Biochemist: The starting design is a 75-residue minibinder against a YbhB/YbcL family Raf kinase inhibitor-like protein from the Terrabacteria group. How does it sit?

Target: MNEVPENAAAEKELTGVEGTRPWTLTSPAFESGDTIPAKYTEDGEDVSPPLTFADLPPDTAELALICHDPDAPREGGWTHWVVYGMDPSLQGLPEAIPSDERVEEPALIQGENSWGETGYGGPAPPPGKPHRYQFTLYALSERLNLDPGVTKDELEAAVEGRIIGQAMLEGLYGR

Starting design: QKEIYKKMTGSELVAEFKRLIILFFTSPTEERLEILKQLFAVARELKKKGVITAEQHEKIRLQLKEWPKRYIPPV

Computed backbone of the complex, before any changes:
Amino acid sequence: MNEVPENAAAEKELTGVEGTRPWTLTSPAFESGDTIPAKYTEDGEDVSPPLTFADLPPDTAELALICHDPDAPREGGWTHWVVYGMDPSLQGLPEAIPSDERVEEPALIQGENSWGETGYGGPAPPPGKPHRYQFTLYALSERLNLDPGVTKDELEAAVEGRIIGQAMLEGLYGR
Amino acid sequence: QKEIYKKMTGSELVAEFKRLIILFFTSPTEERLEILKQLFAVARELKKKGVITAEQHEKIRLQLKEWPKRYIPPV
């Protein structure tokens, strides 16, 4: 009977499944579960919010981030932001990342949102219930080497098997 | 779709952009999002080929960004 090795393997599996670390991705502009300020939405300046990264797994080689609205009245939801090519030494992102495919300060690469635009597009929900806007940060074990302009689905395929940590910041916005 | 635009000349891309504008406004509402994605893609390629400047591209991008607010159901 190999209870210790089997129990250790099962515990590691369960810990990995539990793996979201809420304190590795935060924003100075809003707390998780709170309303996203209008500045970062179509009702305001429509610029990306500031983000803070903390407590990344050791051996992280690259960071990637997706902002996705699962509540949009479209199959598969709506993707607001696709970011990758970020060095793990970055401690966050300032607000108002420009909509360039390659940004130099901070260094990052941007993909295509669900409007077909490069970079961030802010919340624009129909009148009614607030939608959830989920910013998910992925810590990756190796660099992806992707060109600009990939979609959420393409990024998710590229990170498969390479995720060694992830965290979510969830904001709400309603009209 | 993006690969097709990379193979076009500058003049072909200008013509395609104009065609897509007309198509956007003459198509049913449910088709407009896909046409908008194509407009963004052609505009990026016009910039990459030097047909338009970065400043001209930014002006076009901002104009296209306003179209969903008026002409496509909110998301």

Structural biologist: Every structure and effect on binding here comes from computed models of the complex, not from measurement. The binder's third helix lays Leu33, Lys37 and Phe40 across target Trp78, Trp115, Gly116 and Glu117. Around them, binder Lys2, Arg44, Lys48, Arg61 and Lys65 form salt bridges with acidic target residues. In the binder's tail, Pro74 rests on target Pro126, and Val75 meets both of those tryptophans.

Biochemist: The first trial makes the binder substitutions Lys48→Arg and Arg70→Lys. What happens?

Structural biologist: Predicted affinity decreases sharply, so the start remains the working design. Binder Lys48 pairs with target Glu101, while binder Arg70 has no steady partner. Both substitutions preserve charge, yet the variant cannot be placed reliably, and the contacts do not explain why.

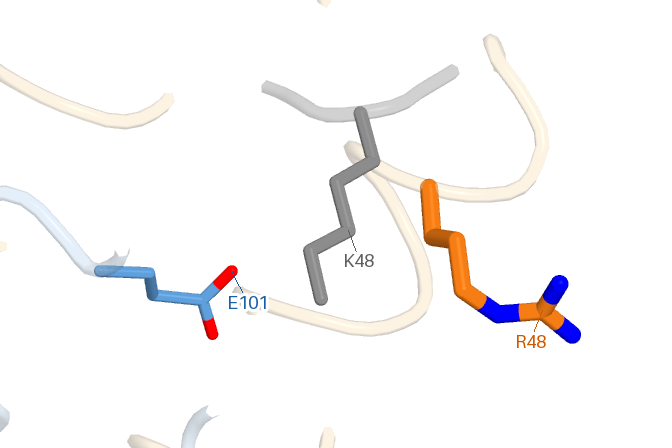
Binder Lys48→Arg beside target Glu101, with the old side chain gray, the new one orange and target residues blue. Only one of the repeated predictions is pictured each time, with dashes for its possible hydrogen bonds; the discussion ignores those that don't recur across predictions.

Biochemist: What about Lys69→Met, in the fourth helix?

Structural biologist: The modelled interface deteriorates. Lysine lies against target Glu42, whereas methionine settles on target Pro126 and the binder shifts. Binder Arg44 trades target Glu112 for Glu117 and loses its hydrogen bond to the target Gly116 backbone. The new contacts apparently fail to repay those lost.

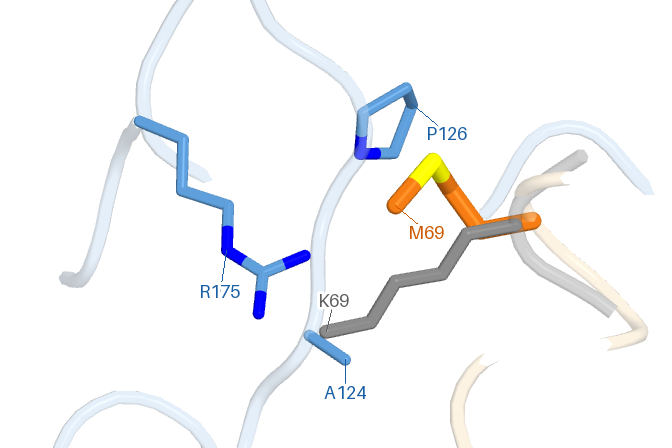
Lys69→Met with target Ala124, Pro126 and Arg175, the old binder overlaid on the new pose.

Biochemist: And Lys48→Gln with Arg61→Lys?

Structural biologist: There is a large decrease in predicted affinity, and no dependable pose. Glutamine removes the charge facing target Glu101. Lysine is shorter than the arginine that reaches target Ser99 and Glu117. Either substitution could be responsible.

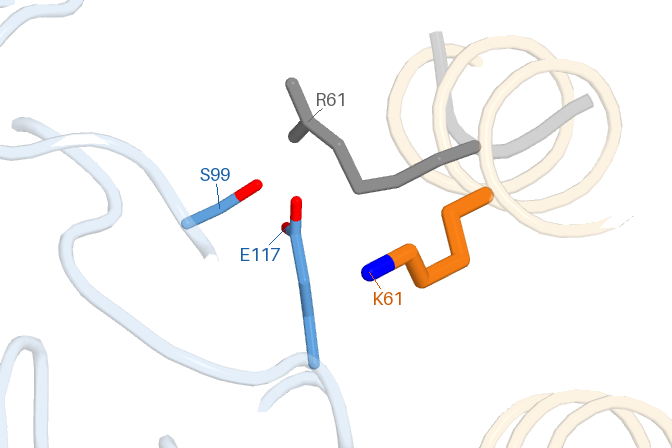
Arg61→Lys with target Ser99 and Glu117.

Biochemist: How does Arg61→Met fare alone?

Structural biologist: The modelled interface deteriorates severely, leaving the binder's placement uncertain. Methionine is long enough to pack but cannot form arginine's salt bridge with target Glu117, which suggests that the charged end matters.

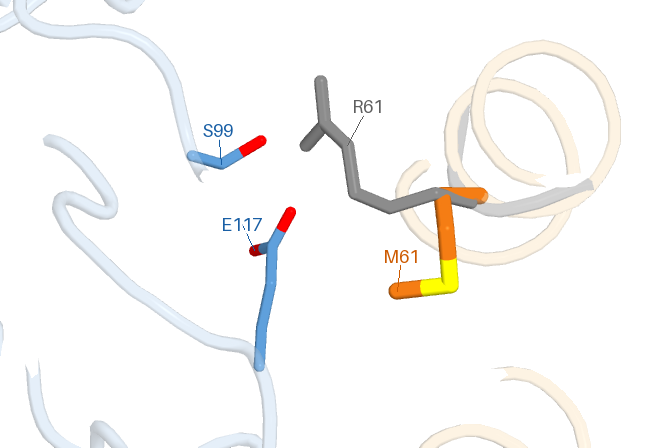
Arg61→Met overlaid on the earlier pose, with target Ser99 and Glu117.

Biochemist: What does Gln56→Glu do?

Structural biologist: Predicted affinity increases, and this becomes the working design. Neither side chain at this fourth-helix position makes steady contact with the target, so the contacts leave the gain unexplained.

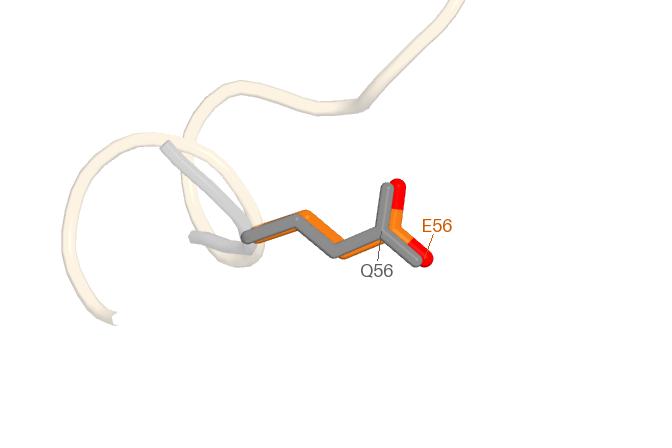
Gln56→Glu, with no target residue near enough to draw.

Biochemist: Next come Leu33→Ala, Lys37→Gln and Phe40→Met.

Structural biologist: Together they greatly decrease predicted affinity, and no convincing pose emerges. The original side chains cover target Trp78 and the loop from Trp115 to Glu117. Shrinking the leucine and removing the ring plausibly thin that packing, though the individual effects cannot be separated.

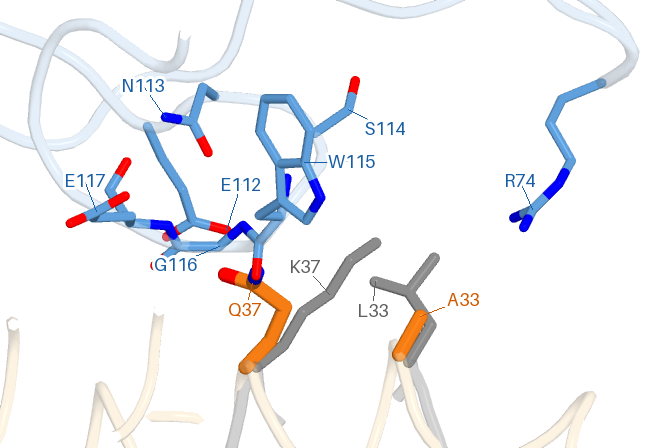
Leu33→Ala and Lys37→Gln overlaid on the earlier pose, with target residues including Ser114, Trp115 and Gly116.

Biochemist: What comes of Arg61→Ala with Val75→Ile?

Structural biologist: The modelled interface deteriorates markedly. Alanine gives up arginine's hydrogen bond to target Ser99 and salt bridge with target Glu117. Isoleucine keeps valine's backbone hydrogen bond to target Ala124 and contact with target Trp78, but loses Trp115. Given Arg61→Met, losing the arginine probably contributes.

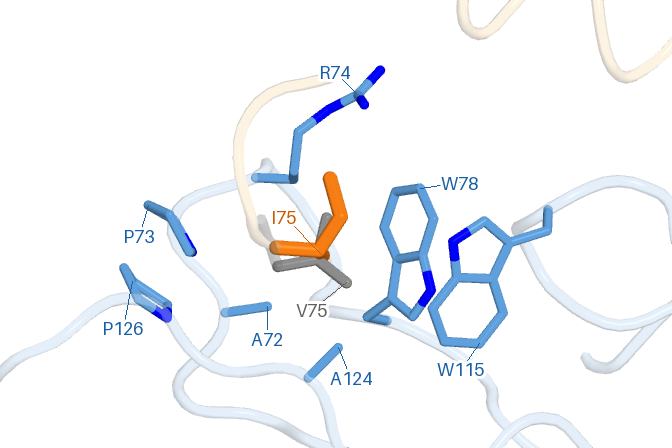
Val75→Ile with target residues including Trp78, Trp115 and Ala124.

Biochemist: And Leu33→Arg with Phe40→Ser?

Structural biologist: Predicted affinity decreases steeply, and the complex has no trustworthy arrangement. A charge replaces the leucine against target Trp78 and Trp115, and a small polar group replaces the ring over target Gly116 and Glu117. Lost hydrophobic packing is a likely cause.

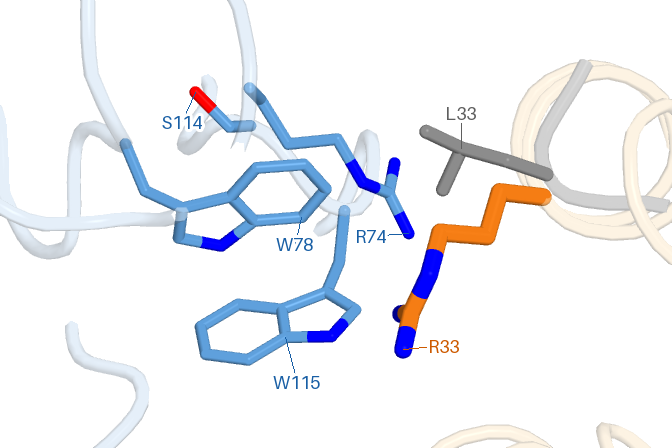
Leu33→Arg overlaid on the earlier pose, with target Arg74, Trp78, Ser114 and Trp115.

Biochemist: How about Tyr5→Phe with Phe40→Tyr?

Structural biologist: The modelled interface improves, and both join the working design. Binder position 5 has no steady target contact either way. Binder Tyr40 keeps target Gly116 and Glu117 and adds Trp115, while binder Lys37 loses touch with that tryptophan. A ring with a polar tip may suit this loop, but neither substitution is tested alone.

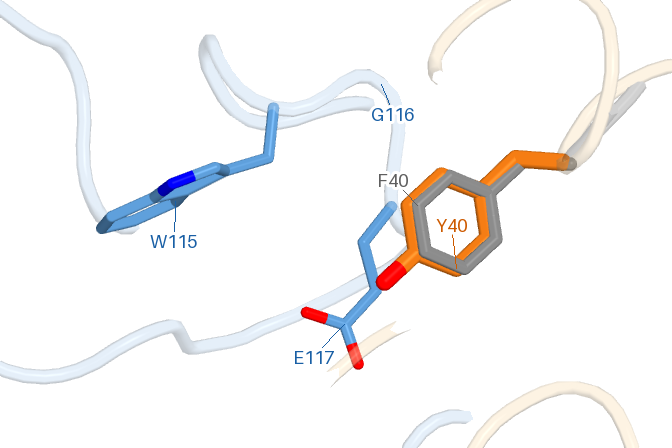
Phe40→Tyr with target Trp115, Gly116 and Glu117.

Biochemist: What happens with Ile35→Pro, in the third helix?

Structural biologist: Predicted affinity is essentially unchanged, and the working design keeps isoleucine. Neither residue steadily touches the target. Proline often disrupts helices, but no clear penalty appears here.

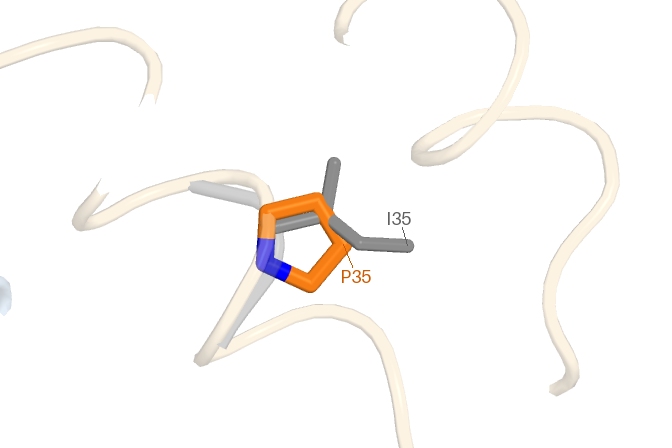
Ile35→Pro, with no target residue near enough to draw.

Biochemist: And Lys69→Gly?

Structural biologist: A large decrease in predicted affinity follows. The packing against target Glu42 disappears, although the backbone of binder Val75 gains a hydrogen bond to target Tyr133. Glycine offers no side chain to pack and may also loosen the helix.

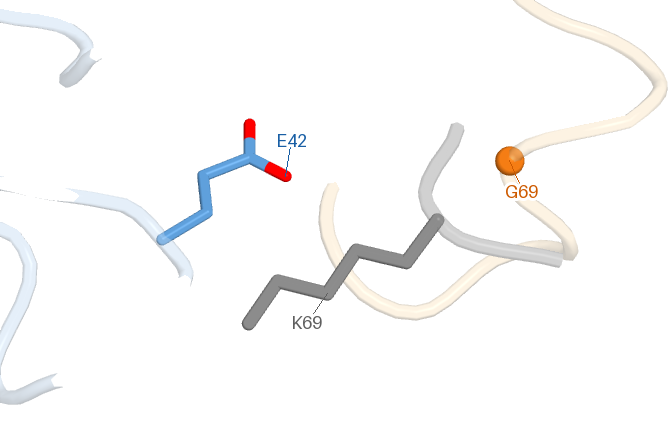
Lys69→Gly with target Glu42.

Biochemist: The next trial combines Leu33→Lys, Tyr40→Trp and Lys65→Met.

Structural biologist: The modelled interface deteriorates drastically, with no reliable pose. Methionine cannot keep the salt bridges from binder Lys65 to target Asp46 and Glu117. Lysine brings charge to the target's tryptophans, and the bulkier ring may fit poorly over target Gly116. Any of these could contribute.

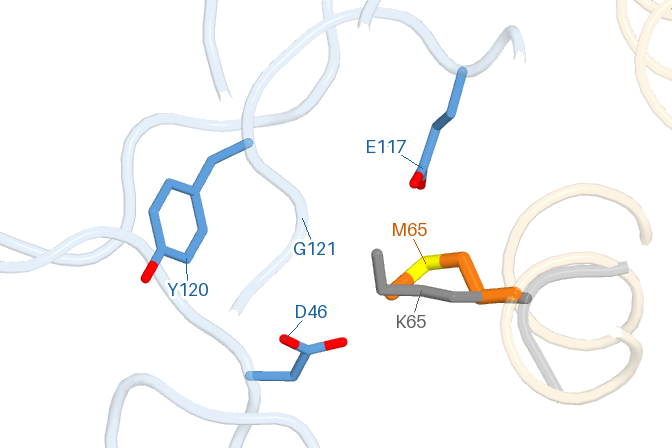
Lys65→Met overlaid on the earlier pose, with target Asp46, Glu117, Tyr120 and Gly121.

Biochemist: What does Pro74→Leu do in the tail?

Structural biologist: It sharply decreases predicted affinity. Proline sits against target Pro126, whereas leucine only grazes target Arg74 and Pro126. The compact, rigid ring probably supplies a fit that hydrophobicity alone cannot.

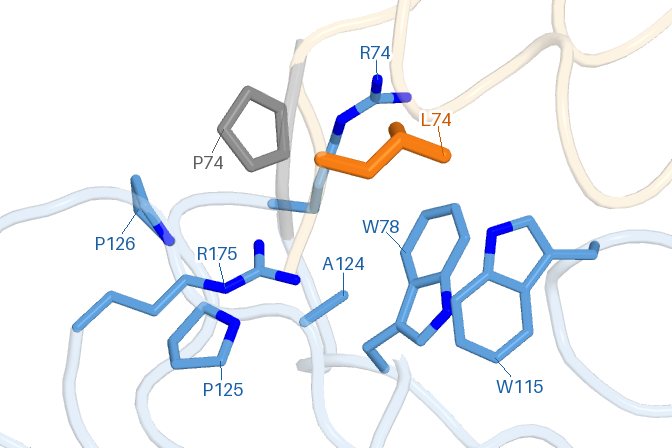
Pro74→Leu with target residues including Arg74 and Pro126.

Biochemist: And Lys37→Asn, Tyr40→Ile and Val75→Asp?

Structural biologist: Predicted affinity decreases greatly, and the binder finds no well-defined position. Shorter side chains replace those lying on target Gly116, and a carboxylate replaces the valine against target Trp78 and Trp115. Burying that charge would probably be costly, but this trial does not isolate it.

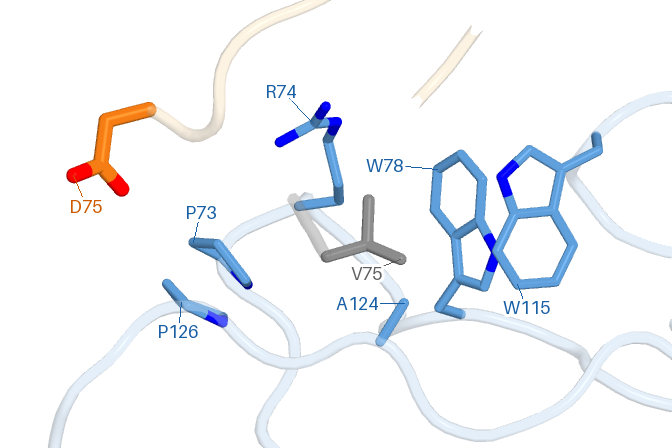
Val75→Asp overlaid on the earlier pose, with target residues including Trp78, Trp115 and Ala124.

Biochemist: What about Tyr40→His with Val75→Ala?

Structural biologist: The modelled interface deteriorates heavily. Histidine keeps target Gly116 and Glu117 but loses Trp115. Alanine merely brushes target Pro73, giving up both tryptophans and the backbone bond to target Ala124. Elsewhere, binder Arg61 leaves target Ser99, and target Glu42 gains a salt bridge with binder Lys69 but also a like charge nearby, binder Glu66. Uncovering the tryptophans may unsettle the wider interface.

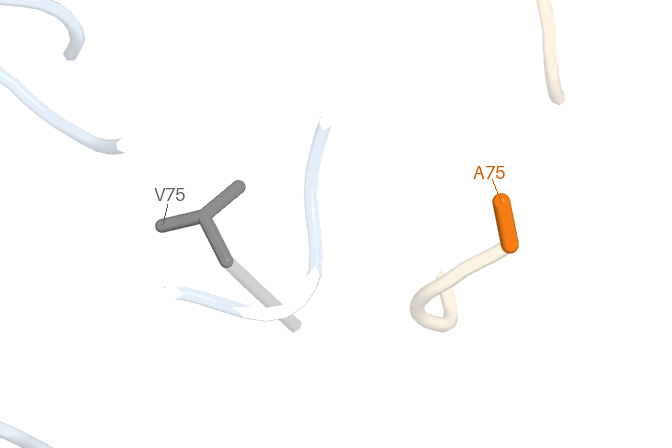
Val75→Ala, the old binder overlaid on the new pose, with no target residue near enough to draw.

Biochemist: How do Gln1→Ser, Lys37→Arg and Ile72→Leu fare?

Structural biologist: Predicted affinity increases, and all three enter the working design. Binder Arg37 keeps lysine's packing against target Gly116 and adds a hydrogen bond to the target Ser114 backbone. Binder positions 1 and 72 lack steady target contacts before and after. The new bond is a plausible explanation, though the gain belongs to the set.

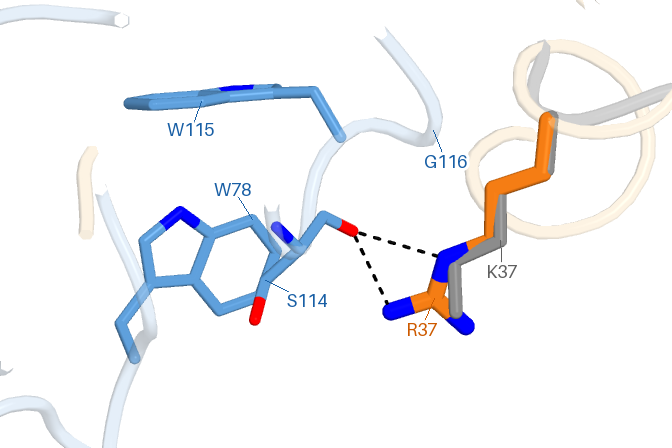
Lys37→Arg with target Trp78, Ser114, Trp115 and Gly116.

Biochemist: And Lys69→Gln with Pro73→Ala?

Structural biologist: Here the modelled interface deteriorates. Glutamine only skims target Glu42, where lysine packs, while binder position 73 stays in glancing contact with target Arg74. Weaker packing at Glu42 fits the other Lys69 substitutions, although a more flexible tail could also matter.

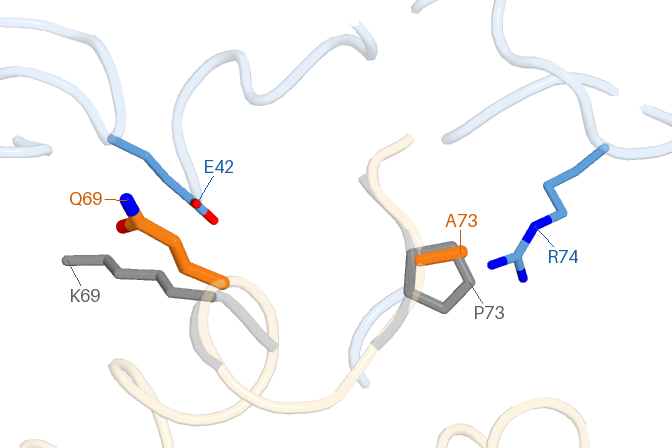
Lys69→Gln and Pro73→Ala with target Glu42 and Arg74.

Biochemist: What happens with Lys2→Arg and Lys48→Arg?

Structural biologist: Predicted affinity holds about level, so the lysines stay. Their salt bridges with target Glu112 and Glu101, respectively, vanish, and neither arginine finds a steady partner. Those bridges seem dispensable in this design, which cautions against blaming the first trial on Lys48→Arg alone.

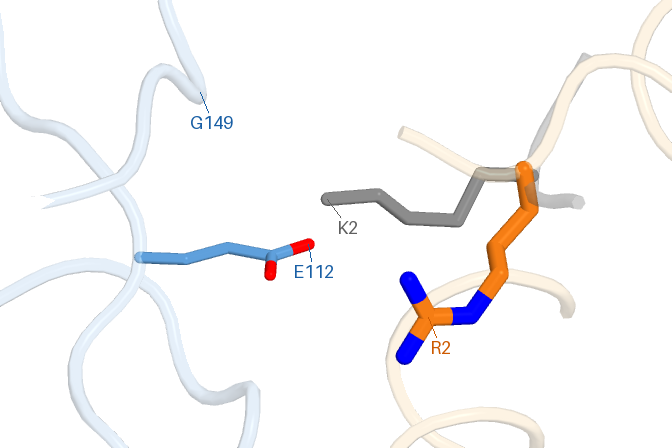
Lys2→Arg with target Glu112 and Gly149.

Biochemist: Which design is best overall?

Structural biologist: The working design carrying Gln1→Ser, Tyr5→Phe, Lys37→Arg, Phe40→Tyr, Gln56→Glu and Ile72→Leu. Its modelled interface improves greatly on the start and is predicted with confidence.

Final design: SKEIFKKMTGSELVAEFKRLIILFFTSPTEERLEILRQLYAVARELKKKGVITAEEHEKIRLQLKEWPKRYLPPV

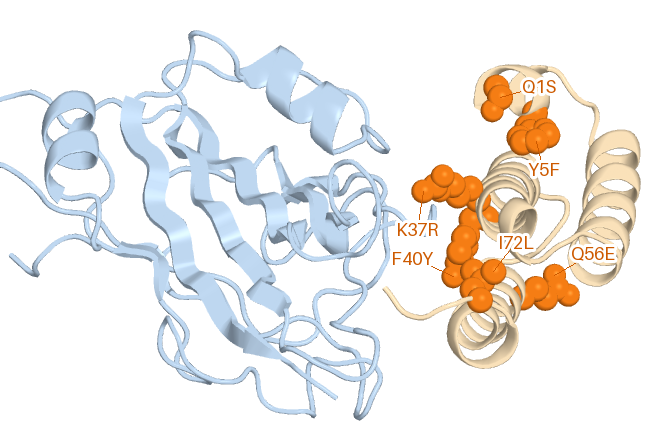
The whole final complex, with the target pale blue, the binder pale orange and side chains that differ from the start as orange spheres.

Biochemist: So what does this target want from a binder?

Structural biologist: The predictions favor hydrophobic cover for target Trp78 and Trp115, supplied by binder Leu33, Pro68 and Val75, with the valine's backbone bonded to target Ala124. Along the target loop from Ser114 to Glu117, they favor tyrosine at binder position 40 and a long hydrogen-bond donor, arginine, at 37. Those preferences rest on combined substitutions, and binder Pro68 is never varied.

Single substitutions give firmer support to binder Arg61 against target Ser99 and Glu117, binder Lys69 against target Glu42, and binder Pro74 against target Pro126. Positive charge at binder position 65 also appears to suit target Asp46 and Glu117, while the salt bridges from binder Lys2 and Lys48 look less important.

The predictions disfavor removing the fourth helix's positive charges that face the target, replacing binder Pro74 with leucine, and combinations that put small or charged side chains at binder positions 33 and 75, where the tryptophans appear to need a nonpolar partner.